# Nanobody design review: Darcynin from Burkholderia

Target, Darcynin: MTQQTSTPLTVFMLVKTRPEWLGFPVPERFRLLREHIEPILKTHGERVSLRFYDTEFYSARVTDVWVWDAHDRHAYELVVEALRETPFWDRYFDIVEILPGVENAYASNYGEAALSAG

Starting nanobody binder, numbered sequentially along the chain: QVQLQESGGGLVQAGGSLRLSCAASERPLAINYMGWFRQAPGREREFLAQIDIRTGITYYAESVKDRTTISRDNAKNTVYLEMNNLNADDTGIYFCAAGLLFPSDDPDDVSYWGQGTQVTVSS

In silico complex, binder last:
């Protein structure tokens, strides 16, 4: 069996709260995270992590950023399949934009790699 | 699977200090927070301290913050608890705890527990 080379992926999922989410008392919001999101992380957590950033103080359009770090595209895609089955995908939040990123690509591709080759 | 292994428990003299370690069995990508709770006989688990693995930001229970330090060594996947000026009320089982979602002092928000290590404070 041949293992493929993986490419790490960071995905910034820009979201906006919907009224139903804002209507929950705070303890209920934490319970819903444990109910719907924690199982995804327990299943996929060897290969994917999630961190939350609150942005409602700075943007009306994007109230939160969910940052997914994944070993590769496939690990991230499996998480999204699971996430789409929860109310977090389209009932509690709107997905405003999804931005995949490559960490430090500029330094790797142009500066340090050219100097290191010499 | 994530496995948390505590060490460093045992018998300590009143007025003394403890230093506990908790090692995670493998690099736990999804784990964002690690910390410590304790349980005296007949009591609920009590939050002591927690550290954000990536940023190093620390959180302490108010009752122990002036004599407690939590720290990390990410190269070893290990967190440490140091507590000074121990007294009999510090006797109990000390548990390593790991969280996936957010920092919390609530045991119900803990995703993984260690086995626990006994600390006994004698006069």
């Amino acid at each position: 069996m041949t293992q493929q080379t993986s490419t790490p992926l960071t995905v910034f999922m820009l979201v906006k709260t919907r009224p139903e989410w804002l209507g929950f008392p705070v303890p209920e919001r934490f319970r819903l995270l444990r109910e719907h999101i924690e199982p995804i992380l327990k299943t996929h957590g060897e290969r994917v992590s999630l961190r939350f950033y609150d942005t409602e103080f700075y943007s009306a359009r994007v109230t939160d950023v969910w940052v997914w770090d994944a070993h590769d595209r496939h690990a991230y895609e499996l998480v999204v399949e699971a996430l789409r089955e929860t109310p977090f995908w389209d009932r509690y939040f709107d997905i405003v934009e999804i931005l995949p990123g490559v960490e430090n690509a500029y330094a790797s591709n142009y500066g340090e790699a050219a100097l290191s080759a010499g | 699977q994530v496995q948390l292994q505590e060490s460093g428990g045992g018998l300590v003299q009143a007025g003394g200090s403890l230093r506990l370690s908790c090692a995670a069995s493998e690099r736990p990508l999804a784990i964002n927070y690690m910390g410590w709770f304790r349980q005296a006989p007949g009591r609920e688990r009590e939050f002591l301290a927690q550290i954000d693995i990536r940023t190093g930001i620390t959180y302490y229970a108010e009752s122990v913050k002036d004599r407690t330090t939590i720290s990390r060594d990410n190269a070893k996947n290990t967190v440490y608890l140091e507590m000074n000026n121990l007294n009999a009320d510090d006797t109990g089982i000390y548990f390593c705890a790991a969280g996936l979602l957010f920092p919390s002092d609530d045991p119900d928000d803990v995703s993984y527990w260690g086995q626990g290590t006994q600390v006994t404070v004698s006069s």

All structures and outcomes here were predicted by computation, and none was measured experimentally.

## 1. Position 112 in CDR3

When Y to W at position 112 was introduced into the binder, predicted binding weakened greatly. The tyrosine had only grazed target K42, and with tryptophan the complex could not be placed reliably. The larger ring may not have fitted, though so light a contact explained little.

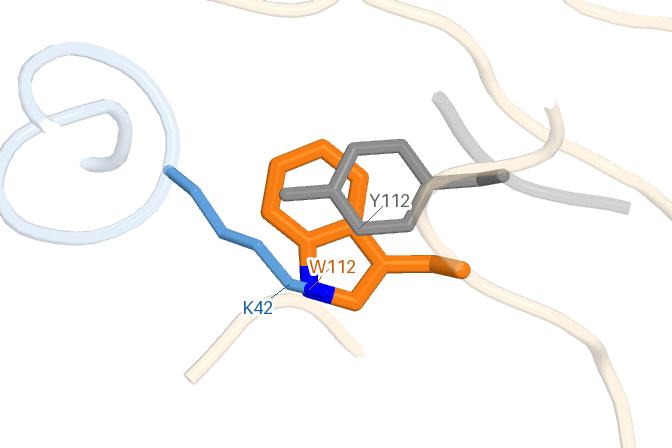
Y to W at position 112 beside target K42, with the old side chain gray, the new one orange and target residues blue. The close-ups each come from a single predicted structure, whose polar contacts are dashed; the text follows the consensus of the predictions, so the two can differ.

## 2. Positions 105 and 110 in CDR3

Against the working design, D to T at position 105 with V to A at position 110 likely lost on binding. Neither position touched the target consistently, before or after. However, binder L101 lost contact with target I37, and binder F102 with target L33, suggesting that one or both mutations disturbed the loop's shape.

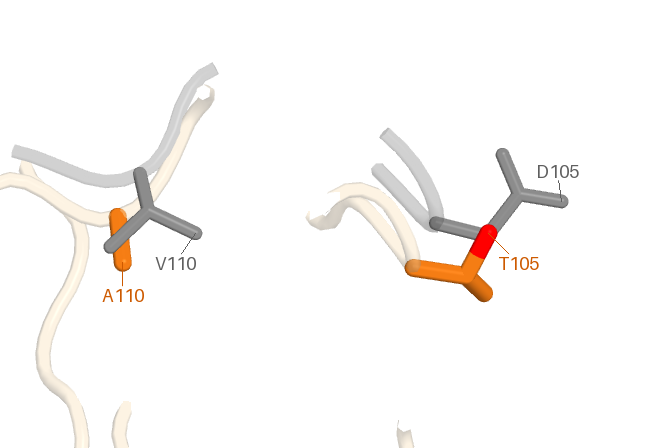
D to T at position 105 and V to A at position 110, with no target residue close enough to draw.

## 3. Position 54 in CDR2

R to W at position 54 in the binder weakened predicted binding. The arginine had lain against target R51, despite their shared charge, and hydrogen-bonded to target Y53. Tryptophan kept the R51 contact but lost the hydrogen bond, which may have been worth more than relief from the repulsion.

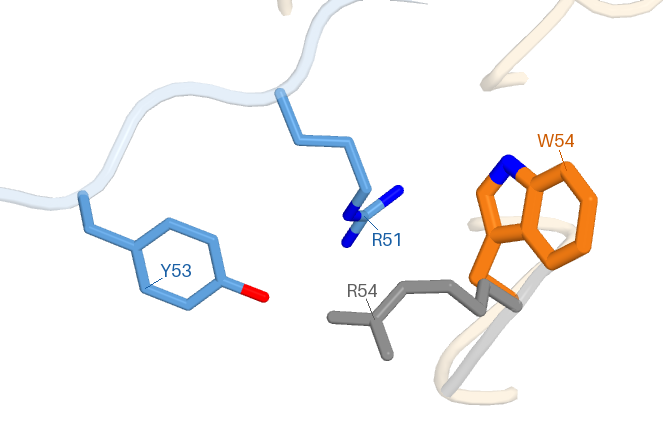
R to W at position 54, with target R51 and Y53.

## 4. Position 29 in CDR1

With L to F at position 29, binding was predicted to improve, and this became the working design. Leucine had rested against target R47, V48 and S49. Phenylalanine kept those contacts, reached target D69 and H71, and formed a backbone hydrogen bond with target G45. Binder E26 also no longer sat near the like-charged target E46. Broader coverage and less repulsion could both have helped.

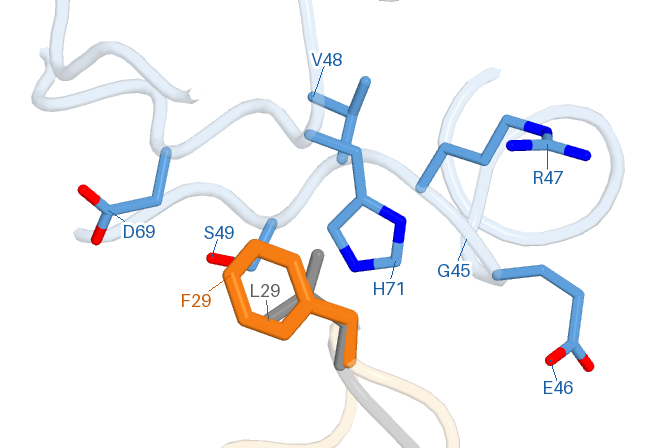
L to F at position 29, with target G45 through S49, D69 and H71.

## 5. Positions 28 and 29 in CDR1

P to Y at position 28 together with F to L at position 29 likely beat the working design on binding, and the pair was carried forward. Proline had only brushed target G45 and E46. Tyrosine lay against both and hydrogen-bonded to the backbone of target L41, K42 and G45. The restored leucine kept the G45 backbone bond but gave up target D69 and H71, and binder E26 was again near target E46.

This design differed from the start only by Y28, so the gain over the start belonged to the tyrosine. Its ring and hydroxyl apparently suited the spot where a target helix gave way to a loop.

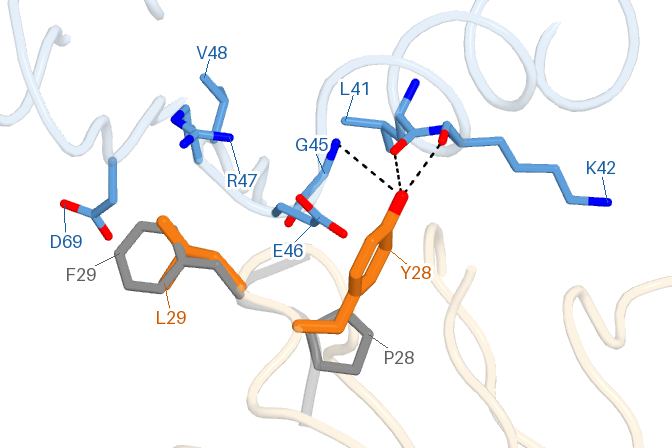
P to Y at position 28 and F to L at position 29, with target L41, K42, G45 through V48 and D69.

## 6. Position 52 in CDR2

D to T at position 52 in the binder sharply weakened predicted binding. Aspartate had formed a salt bridge with target R51, whereas neutral threonine made no lasting contact. Binder N32 also lost its hydrogen bond to R51, so the negative charge probably held the arginine in place for both partners.

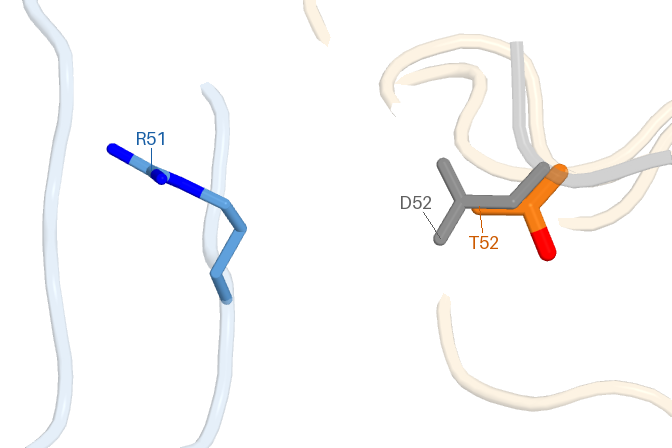
D to T at position 52, with target R51.

## 7. Position 111 in CDR3

Once S to D at position 111 was introduced, predicted binding fell steeply. Serine had hydrogen-bonded to target E38 and, through a backbone bond, to target K42. Aspartate traded these for a salt bridge with target R34 while placing a negative charge beside E38, and binder L101 lost contact with target I37. The new bridge apparently could not offset the repulsion and lost contacts.

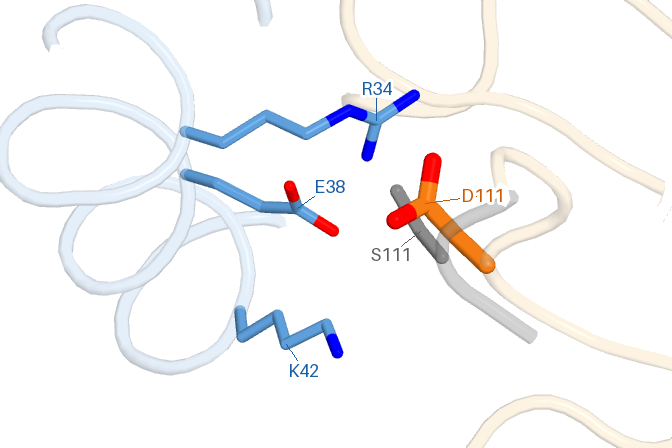
S to D at position 111, with target R34, E38 and K42.

## 8. Position 30 in CDR1

Against the working design, A to F at position 30 likely lost on binding by a wide margin. Alanine had nestled against target G45, the two joined by a backbone hydrogen bond. Phenylalanine yielded no dependable arrangement of the complex, suggesting that this close approach left little room.

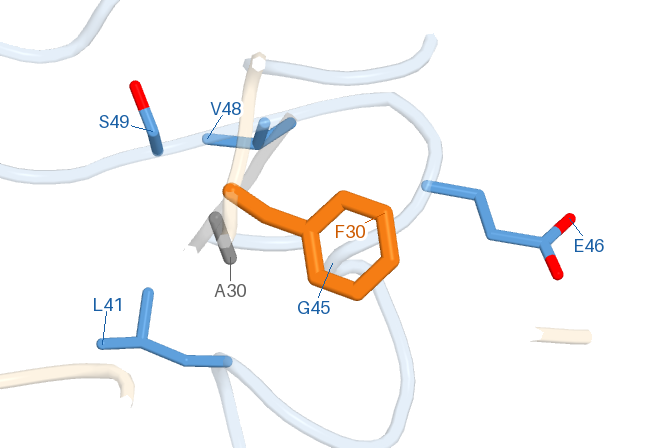
A to F at position 30, with target L41, G45, E46, V48 and S49.

## 9. Position 33 in CDR1

Y to N at position 33 in the binder greatly weakened predicted binding. Tyrosine had only skimmed target R51, and asparagine made no persistent contact. The larger changes lay nearby: binder N32 and D52 both released R51, and binder R54 lost a salt bridge it had been making with target D69. The tyrosine probably supported these neighbors.

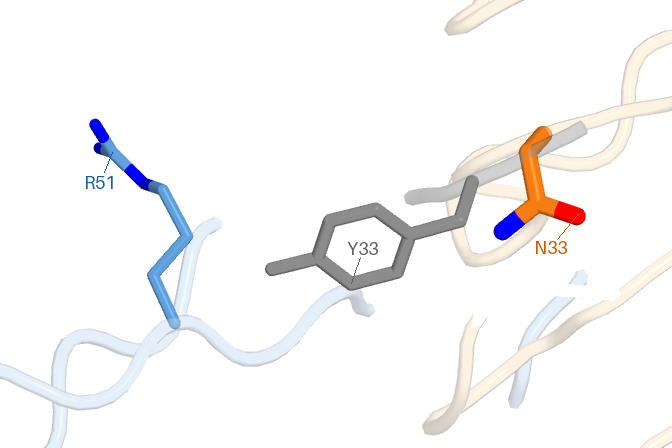
Y to N at position 33, with target R51.

## 10. Position 30 in CDR1

When A to S at position 30 was introduced, binding was predicted to weaken greatly. Serine kept alanine's contact and backbone bond with target G45, while binder Y28 lost its hydrogen bond to the backbone of target L41. That change hardly explained the size of the drop. Taken with the phenylalanine result, it suggested a site intolerant of even a little extra bulk.

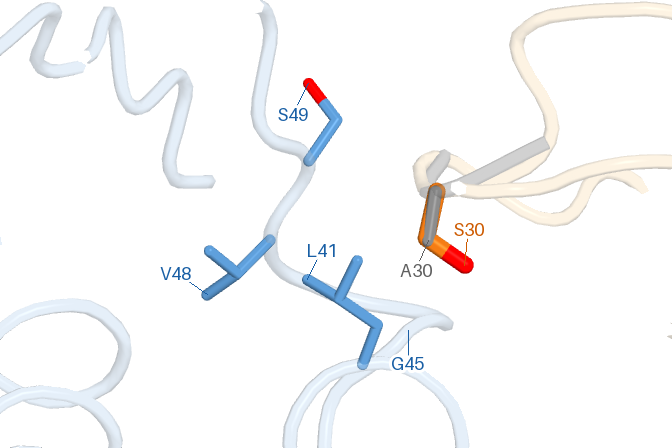
A to S at position 30, with target L41, G45, V48 and S49.

## 11. Position 28 in CDR1

Y to V at position 28 likely lost to the working design on binding. Valine had no hydroxyl to maintain the bonds to the backbone of target L41, K42 and G45, and it only grazed target G45 and E46, much as proline had. Binder L101 also lost a contact with target R34. Tyrosine's reach and hydrogen bonding again appeared to matter.

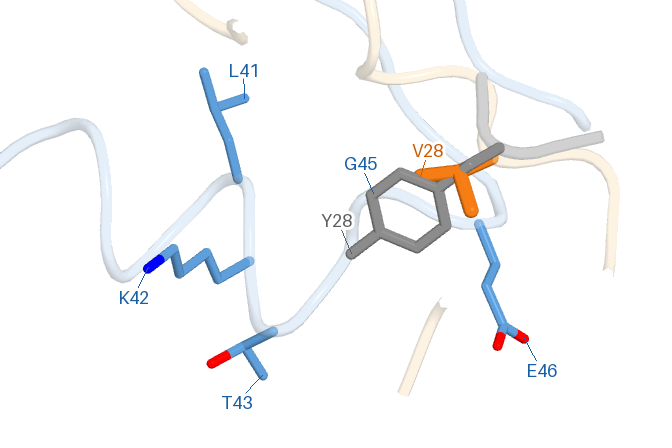
Y to V at position 28, with target L41, K42, T43, G45 and E46.

## 12. Position 29 in CDR1 and position 100 in CDR3

L to H at position 29 with L to V at position 100 in the binder weakened predicted binding severely. Histidine kept the contacts with target G45, R47 and V48 and added hydrogen bonds with target S49 and H71. Valine touched target E38 and L41, where leucine had covered L41 and K42. Meanwhile, binder Y28 lost its bond to the L41 backbone, and binder N32 and D52 lost theirs to target R51. The new bonds came with losses across the interface, and neither mutation could be singled out.

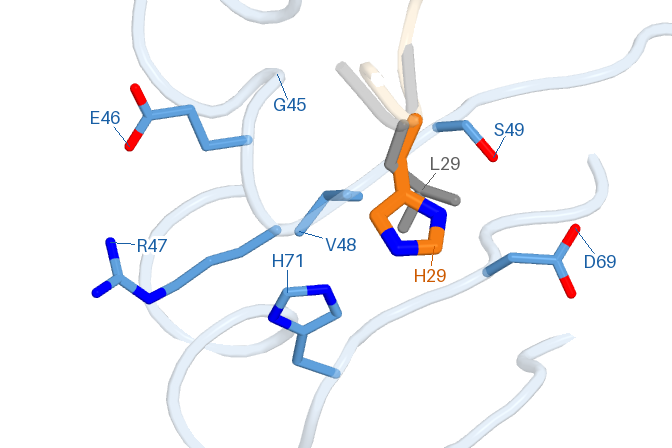
L to H at position 29, with target G45 through S49, D69 and H71.

## 13. Positions 32 and 33 in CDR1

With N to G at position 32 and Y to F at position 33, predicted binding dropped sharply. Asparagine had hydrogen-bonded to target R51 and the backbone of target L50, and tyrosine had lightly touched R51. Neither replacement kept a regular contact. The salt bridges from binder D52 to R51 and binder R54 to target D69 disappeared, as did binder L101's contact with target R34, although binder Q1 gained a backbone hydrogen bond with target E46. Removing the amide, the hydroxyl or both probably unsettled the network around R51.

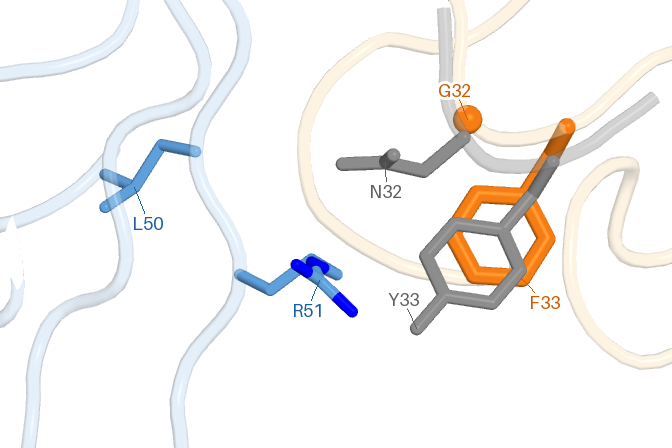
N to G at position 32 and Y to F at position 33, with target L50 and R51.

## 14. Position 102 in CDR3

Against the working design, F to N at position 102 likely lost heavily on binding. Phenylalanine had leaned on target F30 and L33, and with asparagine no trustworthy complex emerged. A small polar amide was presumably a poor partner for this hydrophobic helix face.

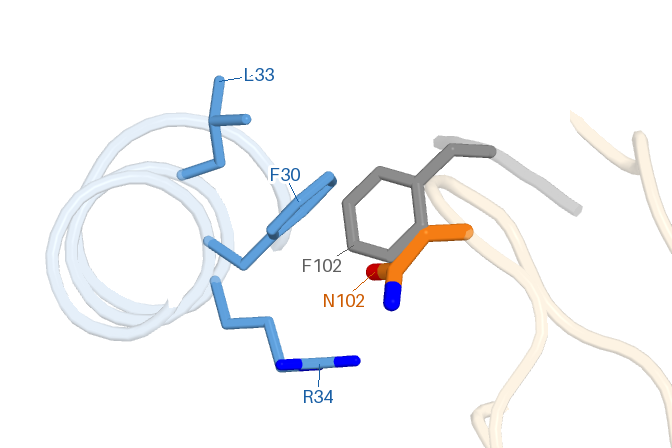
F to N at position 102, with target F30, L33 and R34.

## 15. Position 100 in CDR3

L to N at position 100 in the binder greatly weakened predicted binding. Leucine had lain against target L41 and K42, while asparagine left the binder's placement uncertain. Since the design containing valine here had also fared poorly, both leucine's length and its nonpolar character may have mattered.

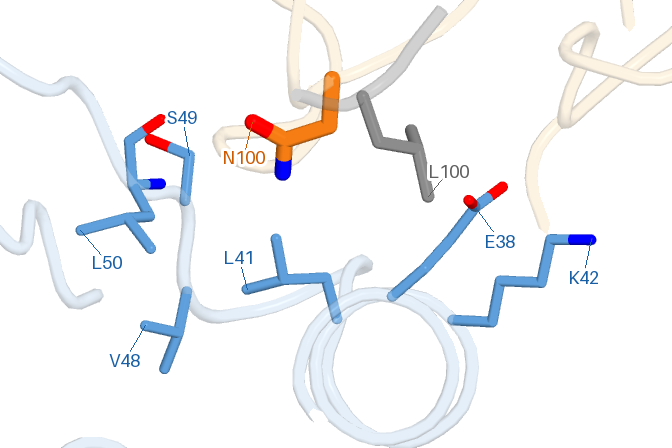
L to N at position 100, with target E38, L41, K42, V48, S49 and L50.

## 16. Position 26 in CDR1

When E to H at position 26 was introduced, binding was predicted to improve, and the mutation was kept. Glutamate had sat near the like-charged target E46, whereas histidine rested against E46 and hydrogen-bonded to it. Turning a repulsion into an attraction was the likely benefit. Binder R54 also exchanged its salt bridge with target D69 for a hydrogen bond to target Y53.

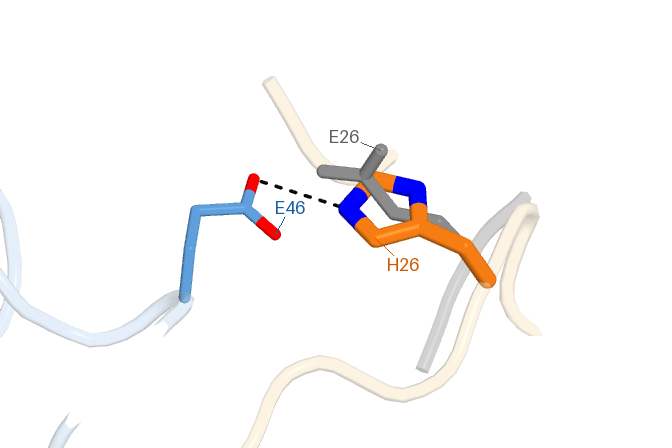
E to H at position 26, with target E46.

## The best design

The design from trial 16 was the best overall. It differed from the start by E to H at position 26 and P to Y at position 28, had a confidently modelled interface, and was predicted to bind far better.

Final nanobody: QVQLQESGGGLVQAGGSLRLSCAASHRYLAINYMGWFRQAPGREREFLAQIDIRTGITYYAESVKDRTTISRDNAKNTVYLEMNNLNADDTGIYFCAAGLLFPSDDPDDVSYWGQGTQVTVSS

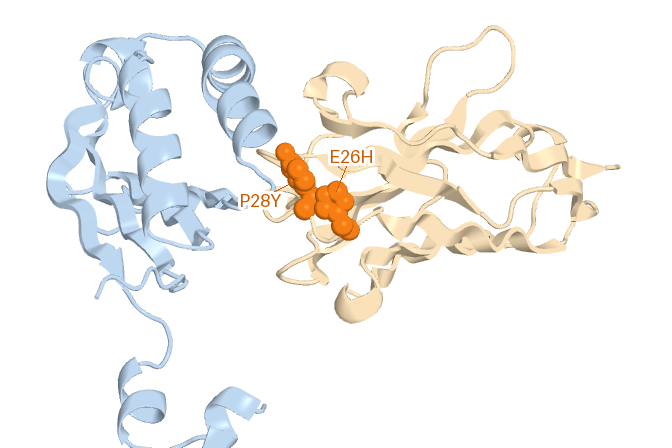
The final complex, with the target pale blue, the binder pale orange and the side chains that differ from the start as orange spheres.

## What this target wants from a binder

Around target G45 and E46, the predictions favored a CDR1 with a hydrogen-bonding partner such as histidine at position 26, tyrosine at 28 to reach the target backbone, and a compact alanine at 30. Position 29 suited a hydrophobic side chain. Phenylalanine outdid leucine there alongside P28 but was never tried with Y28.

At target R51, they favored a polar network of binder N32 and the acidic D52, apparently supported by Y33, with R54 bonding to target Y53. Along the target helix, they favored hydrophobic L100 and F102 in CDR3 and a neutral S111 to bond with target E38. Binder L101 covered the same helix and D109 paired with target R34, though neither was varied.

The predictions disfavored acids facing target E38 or E46, larger side chains at binder positions 30 and 112, polar replacements at 100 and 102, and loss of the charge at 52. They also argued for care with residues that made little or no target contact, since mutating binder position 33, or 105 and 110 together, disrupted the contacts of their neighbors.